Biochemist: This site on the periplasmic mercury ion-binding protein mixes exposed nonpolar side chains with hydroxyls, charges and loop backbone. How does an antibody Fv cover the greasy parts without stranding the polar groups?

The target: MRKQLVLAMFLTLLSMSTWAASQTVTLSVPDMTCSACPITVKLALSKVEGVSQVSVSYPDREAVVTFDDALTSIEALTEATSDAGYPSTPTASEATPEGQ

The starting Fv: VH: EVQLVQSGAEVKKPGASVKVSCKASGYAFDVFPYHWVRQAPGQGLEWIGGIIPLIGSTVYRRKFQGRVTMTADTSTSTVYMELSSLRSEDTAVYYCARNLGPAGAAVWGQGTLVTVSS VL: DVQVTQSPSSLSASVGDRVTITCRSSQSLEDEDGVIFLSWYLHKPGKAPQLLIYEASKRASGVPDRFSGSGSGTDFTLTISSLQPEDFATYYCMQEYEDPRTFGQGTKVEIK

Folding the sequences together gives this model.
């Protein structure tokens, strides 16, 4: 077997070894109007399967969420905050390869 | 729309314990901080402590440390406060609250009278 | 611990009076983003406490505009511009800057 065939199989295996794609979304959370609100918003989002990182800004009334789009969706995130009493809407999203 | 419903009034003797329950309605029970606040007759409001059920985190005011235990049961959406070694000065109305500040969801229970008498 | 102290402990007033209650904290209640962690509550016997003001100056939902709050740092004021019959109650400030949360000792507003 030539070296080139082994390299092609290795590159194919690397292509098939997908990184779970992660996305980052910014959620506007206008009802976050209290000192304890960021804690509840963070916990509600962190509880969602597929969420890896949550950063909440009380001054900006925003949550930045990194999640695996194979496991969850922006709709699941906004439902989680709505169920916790903090309706949210997406303002921006960005796909980020996992492992950065 | 969210309500906190507390257990009924209790009469206890000095040295006994009391466990007050606070059942929450609505979604997402375990992500909120819950607080216990009391008012003794003729006295002001006094914060006792708090719990976040999802992570099991508790904080107690120092004067109650060692006598108070706060727990939660996610399956029944209920938080509990147990106060042991009761004294007459523990006679008070005990309130549970979900958030103390102004979330649109700041919610108080109706209060539970605990009377400690011999 | 952060202490908060109210003044006066009680006052007598008539319907229509302007009422001013002060609260002083043992340290600043303002964080690095300028958020002020002071709330005002109204409490009547047999009722749960009712939030009036949060972040020192913001009215809670459903609270009449005769209630106003002001202040920054360590000095805060609750003002009732024209006292109504339902406003006779005990008023508390509360700091939520850090645990343990602490209430002022209360100000009882009584009918003259």
């Amino acid at each position: 077997m030539r070296k080139q065939l082994v390299l092609a199989m290795f590159l194919t295996l690397l292509s098939m070894s997908t990184w779970a794609a992660s996305q980052t979304v910014t959620l506007s959370v206008p009802d976050m109007t209290c000192s304890a609100c960021p804690i509840t918003v963070k916990l509600a989002l962190s509880k969602v399967e597929g969420v890896s990182q949550v950063s909440v800004s009380y001054p900006d009334r925003e949550a930045v969420v990194t999640f695996d789009d194979a496991l969850t969706s922006i709709e699941a995130l906004t439902e989680a905050t709505s169920d916790a009493g903090y309706p949210s809407t997406p303002t921006a999203s960005e796909a980020t390869p996992e492992g950065q | 729309e969210v309500q906190l419903v507390q257990s009924g009034a209790e009469v206890k003797k000095p040295g006994a314990s009391v466990k007050v329950s606070c059942k929450a309605s609505g979604y997402a029970f375990d992500v909120f901080p819950y607080h216990w606040v009391r008012q003794a007759p003729g006295q002001g409001l006094e914060w006792i402590g708090g719990i976040i059920p999802l992570i099991g985190s508790t904080v107690y005011r120092r004067k109650f440390q060692g006598r108070v235990t706060m727990t939660a049961d996610t399956s029944t959406s209920t938080v509990y406060m147990e106060l042991s070694s009761l004294r007459s000065e523990d006679t008070a109305v005990y309130y549970c609250a979900r958030n103390l500040g102004p979330a649109g969801a700041a919610v108080w229970g109706q209060g539970t009278l605990v009377t400690v008498s011999s | 611990d952060v202490q908060v102290t109210q003044s006066p402990s009680s006052l007598s007033a008539s319907v229509g009076d302007r009422v001013t209650i002060t609260c002083r904290s043992s340290q600043s209640l303002e964080d690095e983003d300028g958020v002020i962690f002071l709330s005002w509550y109204l409490h009547k016997p047999g009722k749960a406490p009712q939030l009036l003001i949060y972040e020192a100056s913001k009215r809670a939902s459903g609270v009449p505009d005769r209630f106003s709050g002001s202040g920054s740092g360590t000095d805060f004021t609750l003002t009732i511009s024209s006292l109504q019959p339902e406003d006779f109650a005990t008023y508390y400030c509360m700091q939520e800057y850090e645990d343990p949360r602490t209430f002022g000792q209360g100000t009882k507003v009584e009918i003259k």

Structural biologist: Structures and outcomes here are computed rather than measured, with each effect drawn from comparing predicted interfaces. Numbering is sequential along each chain. HC and LC mark the binder's heavy and light chains; unmarked residues are the target's.

Biochemist: What does LC F37->I/R101->S do? The phenylalanine rests on S35, while the arginine has no steady partner.

Structural biologist: It scores far below the start, and the model cannot place it reliably. Losing the ring may matter, but the substitutions aren't separated.

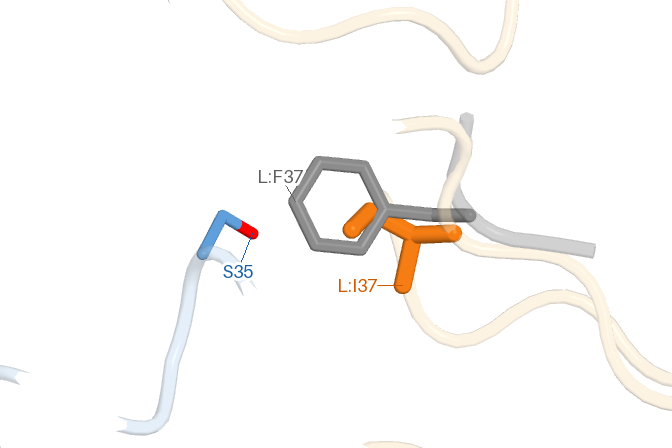
LC F37->I near S35, with the old side chain gray, the new one orange and target residues blue. Throughout, dashed lines are the polar contacts of just the one model drawn; the text counts only contacts that most of the models share.

Biochemist: And HC P102->Y with LC E55->V? The proline touches C34; the glutamate hydrogen-bonds to Y58.

Structural biologist: A large predicted loss, with no dependable arrangement. Tyrosine may crowd the target's loop, and valine cannot keep that bond.

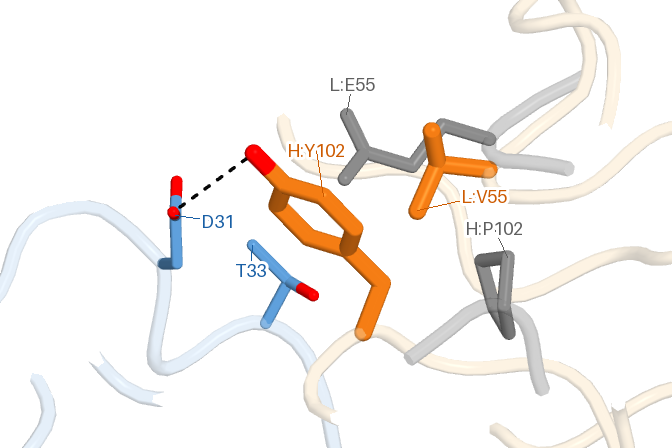
HC P102->Y and LC E55->V, with target D31 and T33.

Biochemist: HC F32 lies against T40 and A84, and LC D33 against P59. What about HC F32->N with LC D33->Y?

Structural biologist: That mutant is far more likely to bind, by the model, and becomes the working design. Asparagine bonds to the A84 backbone, and tyrosine covers Y58 and P59, plausibly a good match of rings. The Fv also shifts, bringing HC I55 onto L43 and bonding LC D31 to Y58, so credit is uncertain.

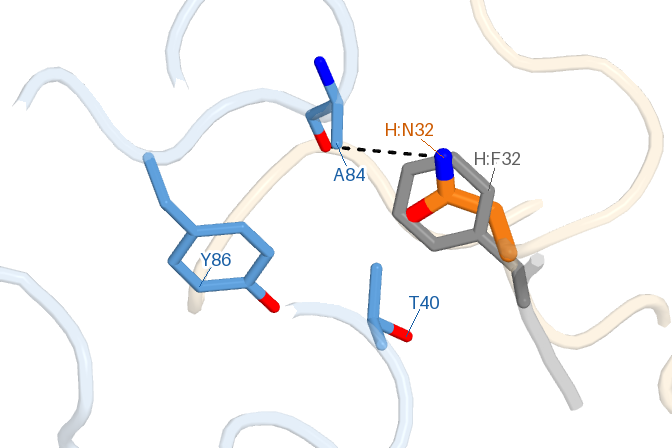
HC F32->N beside T40, A84 and Y86.

Biochemist: Then HC N32->S/L54->I, changing the partners of A84 and L43?

Structural biologist: It scores far below the working design. Isoleucine still meets L43, but HC I55 loses it, and serine is probably too short to reach A84.

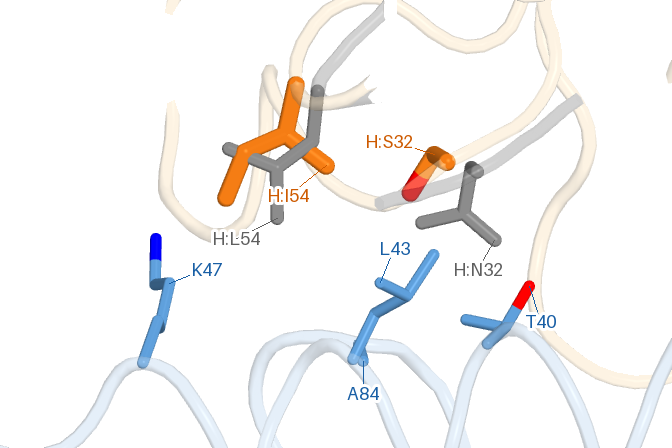
HC N32->S/L54->I with T40, L43, K47 and A84.

Biochemist: Consider HC A28->W/N99->W/G101->Y. Alanine contacts A84, asparagine grazes A36, and the glycine backbone bonds to Y86.

Structural biologist: It is predicted to be very harmful. HC W28 reaches K47 and D83, but HC W99 finds no steady partner and HC Y101 only brushes Y86. The lost backbone bond may outweigh the added surface.

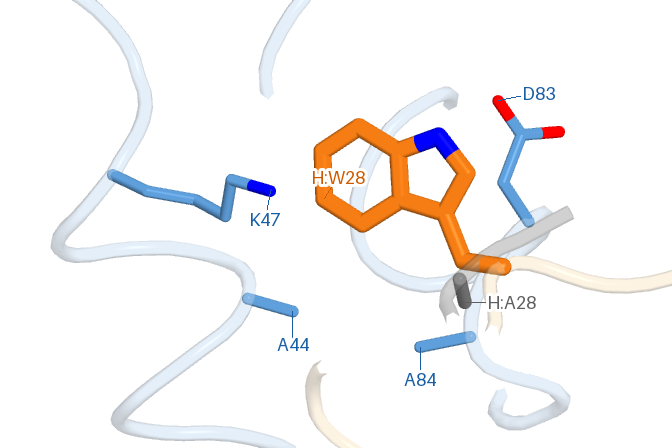
HC A28->W among A44, K47, D83 and A84.

Biochemist: How about HC N32->F with LC D31->L/Y33->I? That alters the groups bonding to A84 and Y58, and the ring over Y58 and P59.

Structural biologist: Binding becomes much less likely in the model, which finds no trustworthy placement. Stripping Y58 of two partners is a plausible cause.

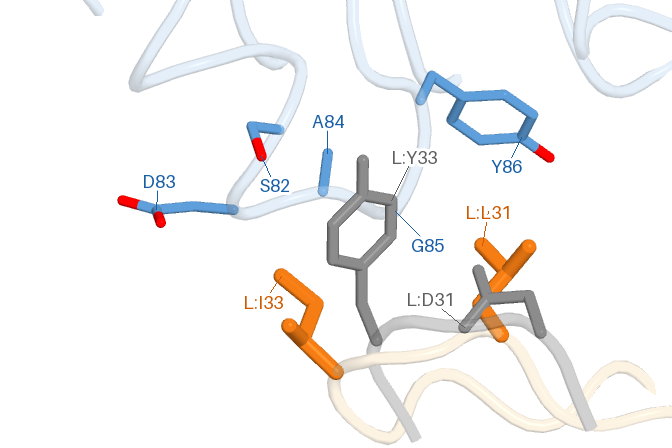
LC D31->L/Y33->I, old binder overlaid on the new pose, with target S82 through Y86.

Biochemist: And HC N32->G with LC Y33->Q, replacing the same A84 partner and the same ring?

Structural biologist: A predicted loss. Glycine barely reaches T40 and glutamine skims P59, while the Fv shifts and loses its Y86 bond. Both replacements probably offer too little surface.

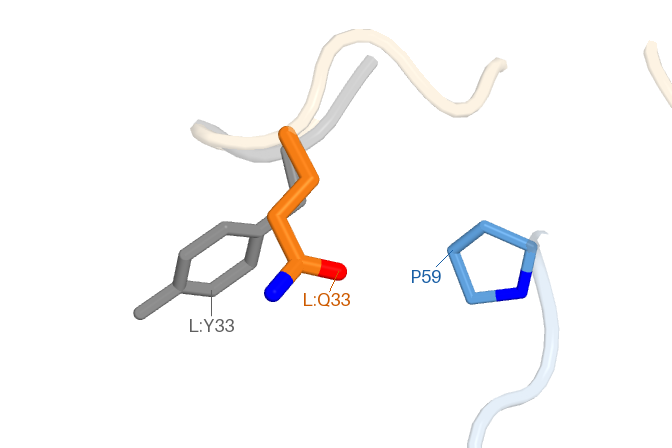
LC Y33->Q near P59, old binder overlaid on the new pose.

Biochemist: HC V31 nestles among T40, L43 and A44, its backbone bonded to T40. What of HC V31->L/N32->Q/G101->I, which also changes the residues bonding to A84 and Y86?

Structural biologist: It falls far below the working design, without a reliable structure. All three residues grow, so crowding seems likely.

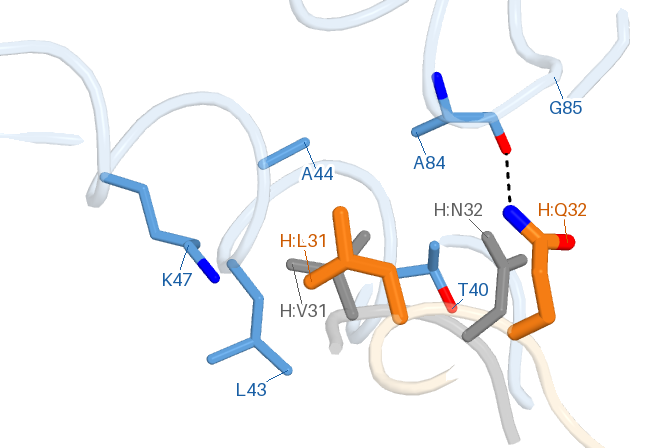
HC V31->L/N32->Q with T40, L43, A44 and A84.

Biochemist: Take HC D30->A/P102->S with LC F37->N. Aspartate forms a salt bridge with K47, proline meets target D31 and Y86, and phenylalanine covers C34 and S35.

Structural biologist: That is predicted to be harmful. Serine gains bonds to T33 and the target's D31 backbone, but the salt bridge and ring contacts vanish, perhaps costing more.

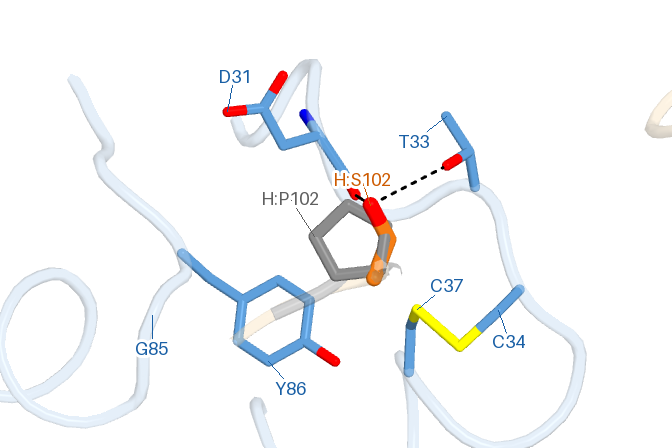
HC P102->S with target D31, T33 and Y86.

Biochemist: What about LC V35->N/Y97->K? Valine only grazes T33, Y58 and R61, and tyrosine has no steady contact.

Structural biologist: A predicted gain, and both substitutions enter the working design. Asparagine settles against T33 and hydrogen-bonds to Y58 and R61, while lysine has no steady partner. An amide likely suits this polar patch, though its effect isn't isolated.

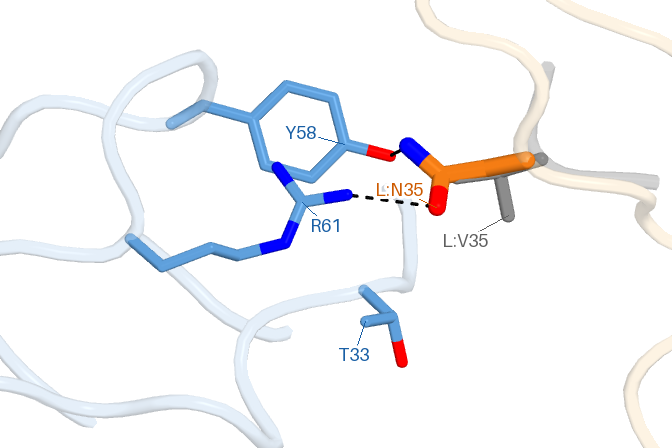
LC V35->N with T33, Y58 and R61.

Biochemist: And HC N99->H with LC E55->I? The asparagine brushes A36; the glutamate now bonds to T33.

Structural biologist: This scores below the new working design. Histidine still only brushes A36, and isoleucine cannot bond to the T33 hydroxyl, the likelier cost.

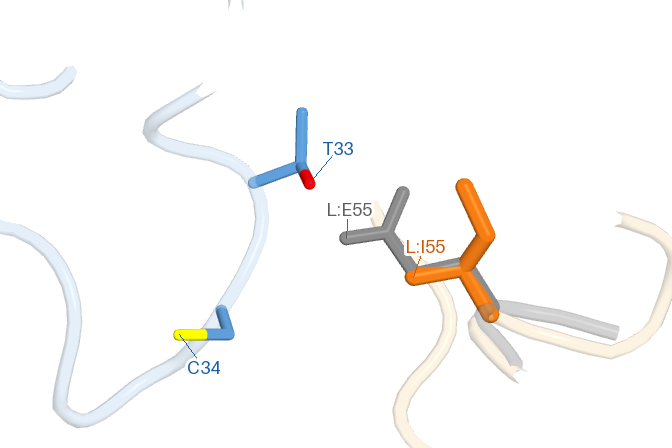
LC E55->I beside T33 and C34.

Biochemist: LC E96 and LC R101 each make glancing contact with S35. What happens with LC E96->D/R101->P?

Structural biologist: It is predicted to be harmless but no help, so the working design stays. The aspartate backbone bonds to S35 while proline loses touch, changes that may offset each other.

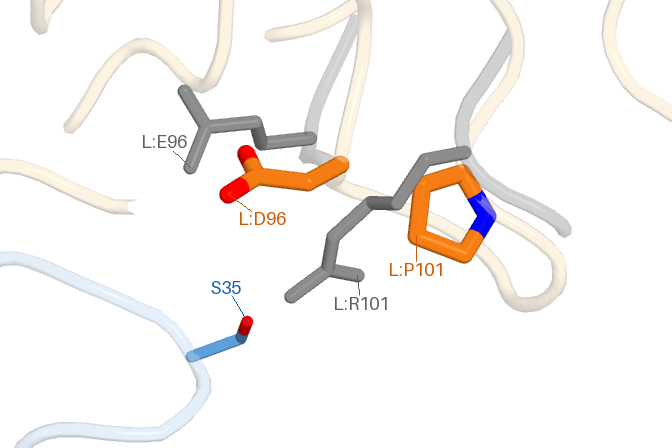
LC E96->D/R101->P around S35.

Biochemist: How does HC N32->L/P102->Y fare, given asparagine's bond to A84 and proline's seat on target D31 and Y86?

Structural biologist: The predicted loss is large, and no placement is convincing. Both mutants carrying this tyrosine fare badly, suggesting limited room, although neither tests it alone.

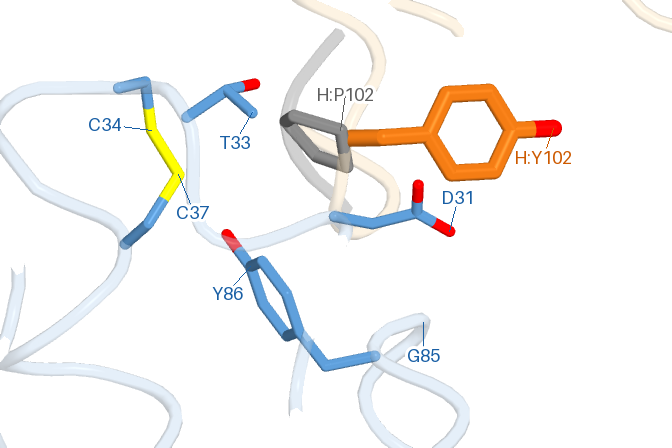
HC P102->Y with target D31, C34 and Y86.

Biochemist: And HC N32->F/P33->L/P102->N, changing those two positions plus a proline that skims A36 and T40?

Structural biologist: It scores above the working design and replaces it. Phenylalanine returns to T40 and A84, leucine remains marginal, and HC N102 bonds to T33 and the target's D31 backbone. LC R101 also bonds to S35, though HC Y27 and HC A28 lose contact. A compact polar group probably suits that target loop, but all three substitutions may contribute.

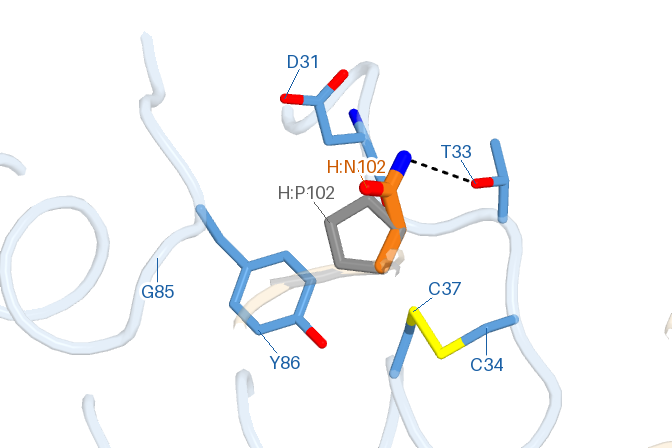
HC P102->N with target D31, T33 and Y86.

Biochemist: What about HC D30->Q/V31->F? Aspartate pairs with K47, and valine fits against L43, A44 and K47.

Structural biologist: By the model it is far less likely to bind, with no settled orientation. Glutamine gives up the charge, and phenylalanine may be too big against the helix.

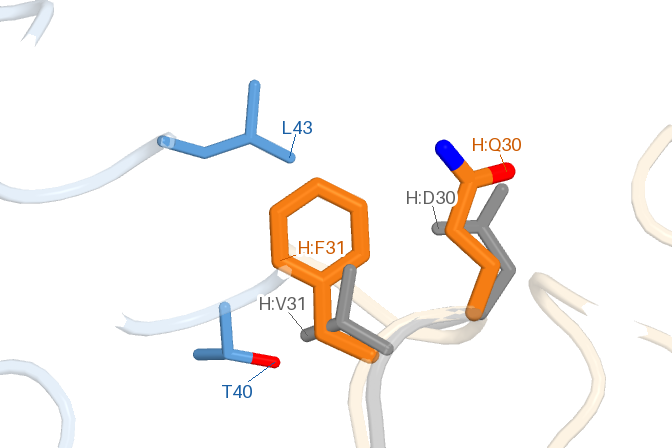
HC D30->Q/V31->F near T40 and L43.

Biochemist: Suppose HC G101->S with LC Y33->A, at the backbone bond to Y86 and the ring on Y58 and P59?

Structural biologist: A steep predicted loss. Serine loses Y86, alanine keeps only P59, and LC D31 releases Y58. I infer that the antibody loop needs glycine's small size, or Y58 needs its aromatic cover, or both.

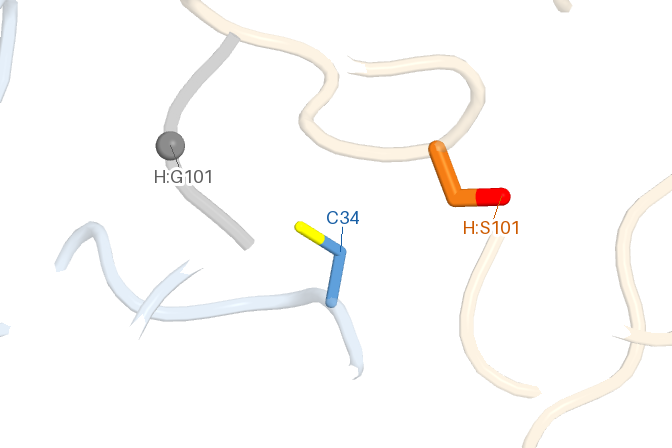
HC G101->S near C34, old binder overlaid on the new pose.

Biochemist: And HC N102->I with LC F37->K/E55->V? Asparagine bonds to target D31 and T33, phenylalanine covers C34 and S35, and glutamate bonds to T33.

Structural biologist: It scores far below the working design and cannot be positioned with confidence. Nonpolar replacements probably leave T33 unsatisfied, while lysine lacks the ring's flat face.

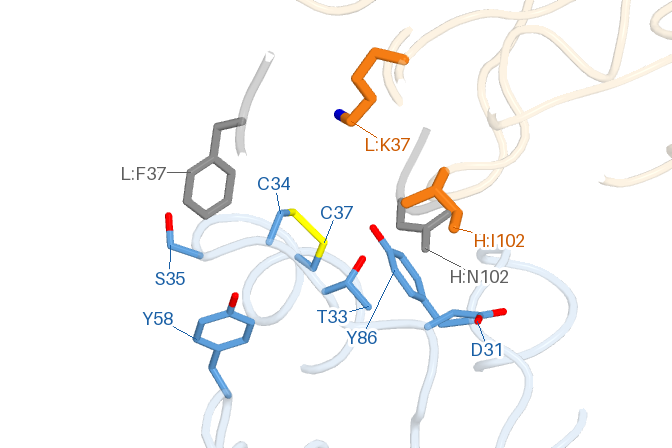
HC N102->I and LC F37->K with target D31, T33, C34 and S35.

Biochemist: Which design ranks highest overall?

Structural biologist: The one carrying HC P33->L/P102->N and LC D33->Y/V35->N/Y97->K. It scores far above the start, with a confidently predicted interface.

Its sequence: VH: EVQLVQSGAEVKKPGASVKVSCKASGYAFDVFLYHWVRQAPGQGLEWIGGIIPLIGSTVYRRKFQGRVTMTADTSTSTVYMELSSLRSEDTAVYYCARNLGNAGAAVWGQGTLVTVSS VL: DVQVTQSPSSLSASVGDRVTITCRSSQSLEDEYGNIFLSWYLHKPGKAPQLLIYEASKRASGVPDRFSGSGSGTDFTLTISSLQPEDFATYYCMQEKEDPRTFGQGTKVEIK

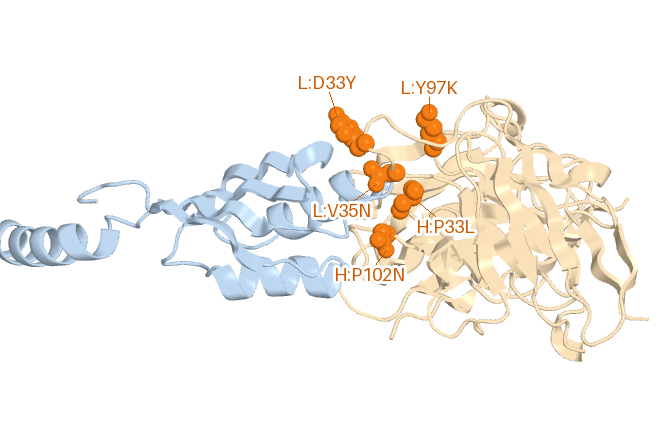
The final complex, target pale blue and binder pale orange, with side chains differing from the start as orange spheres.

Biochemist: So what does this target want?

Structural biologist: Along the helix, the predictions favor an acid at HC 30 for K47, compact valine at HC 31, and aliphatic residues at HC 54 and 55 for L43. Asparagine or phenylalanine at HC 32 reaches A84. They also favor rings at LC 33, over Y58 and P59, and LC 37, over C34 and S35.

Polar partners complete the modelled interface: HC N102 and LC E55 for T33, LC D31 and LC N35 for Y58, and the HC G101 backbone for Y86. Because substitutions come in groups, single-position rules are inferences, but the predictions argue against enlarging HC 31 or 101, putting bulk at HC 102, removing those rings, or making the hydrogen-bonding side chains greasy.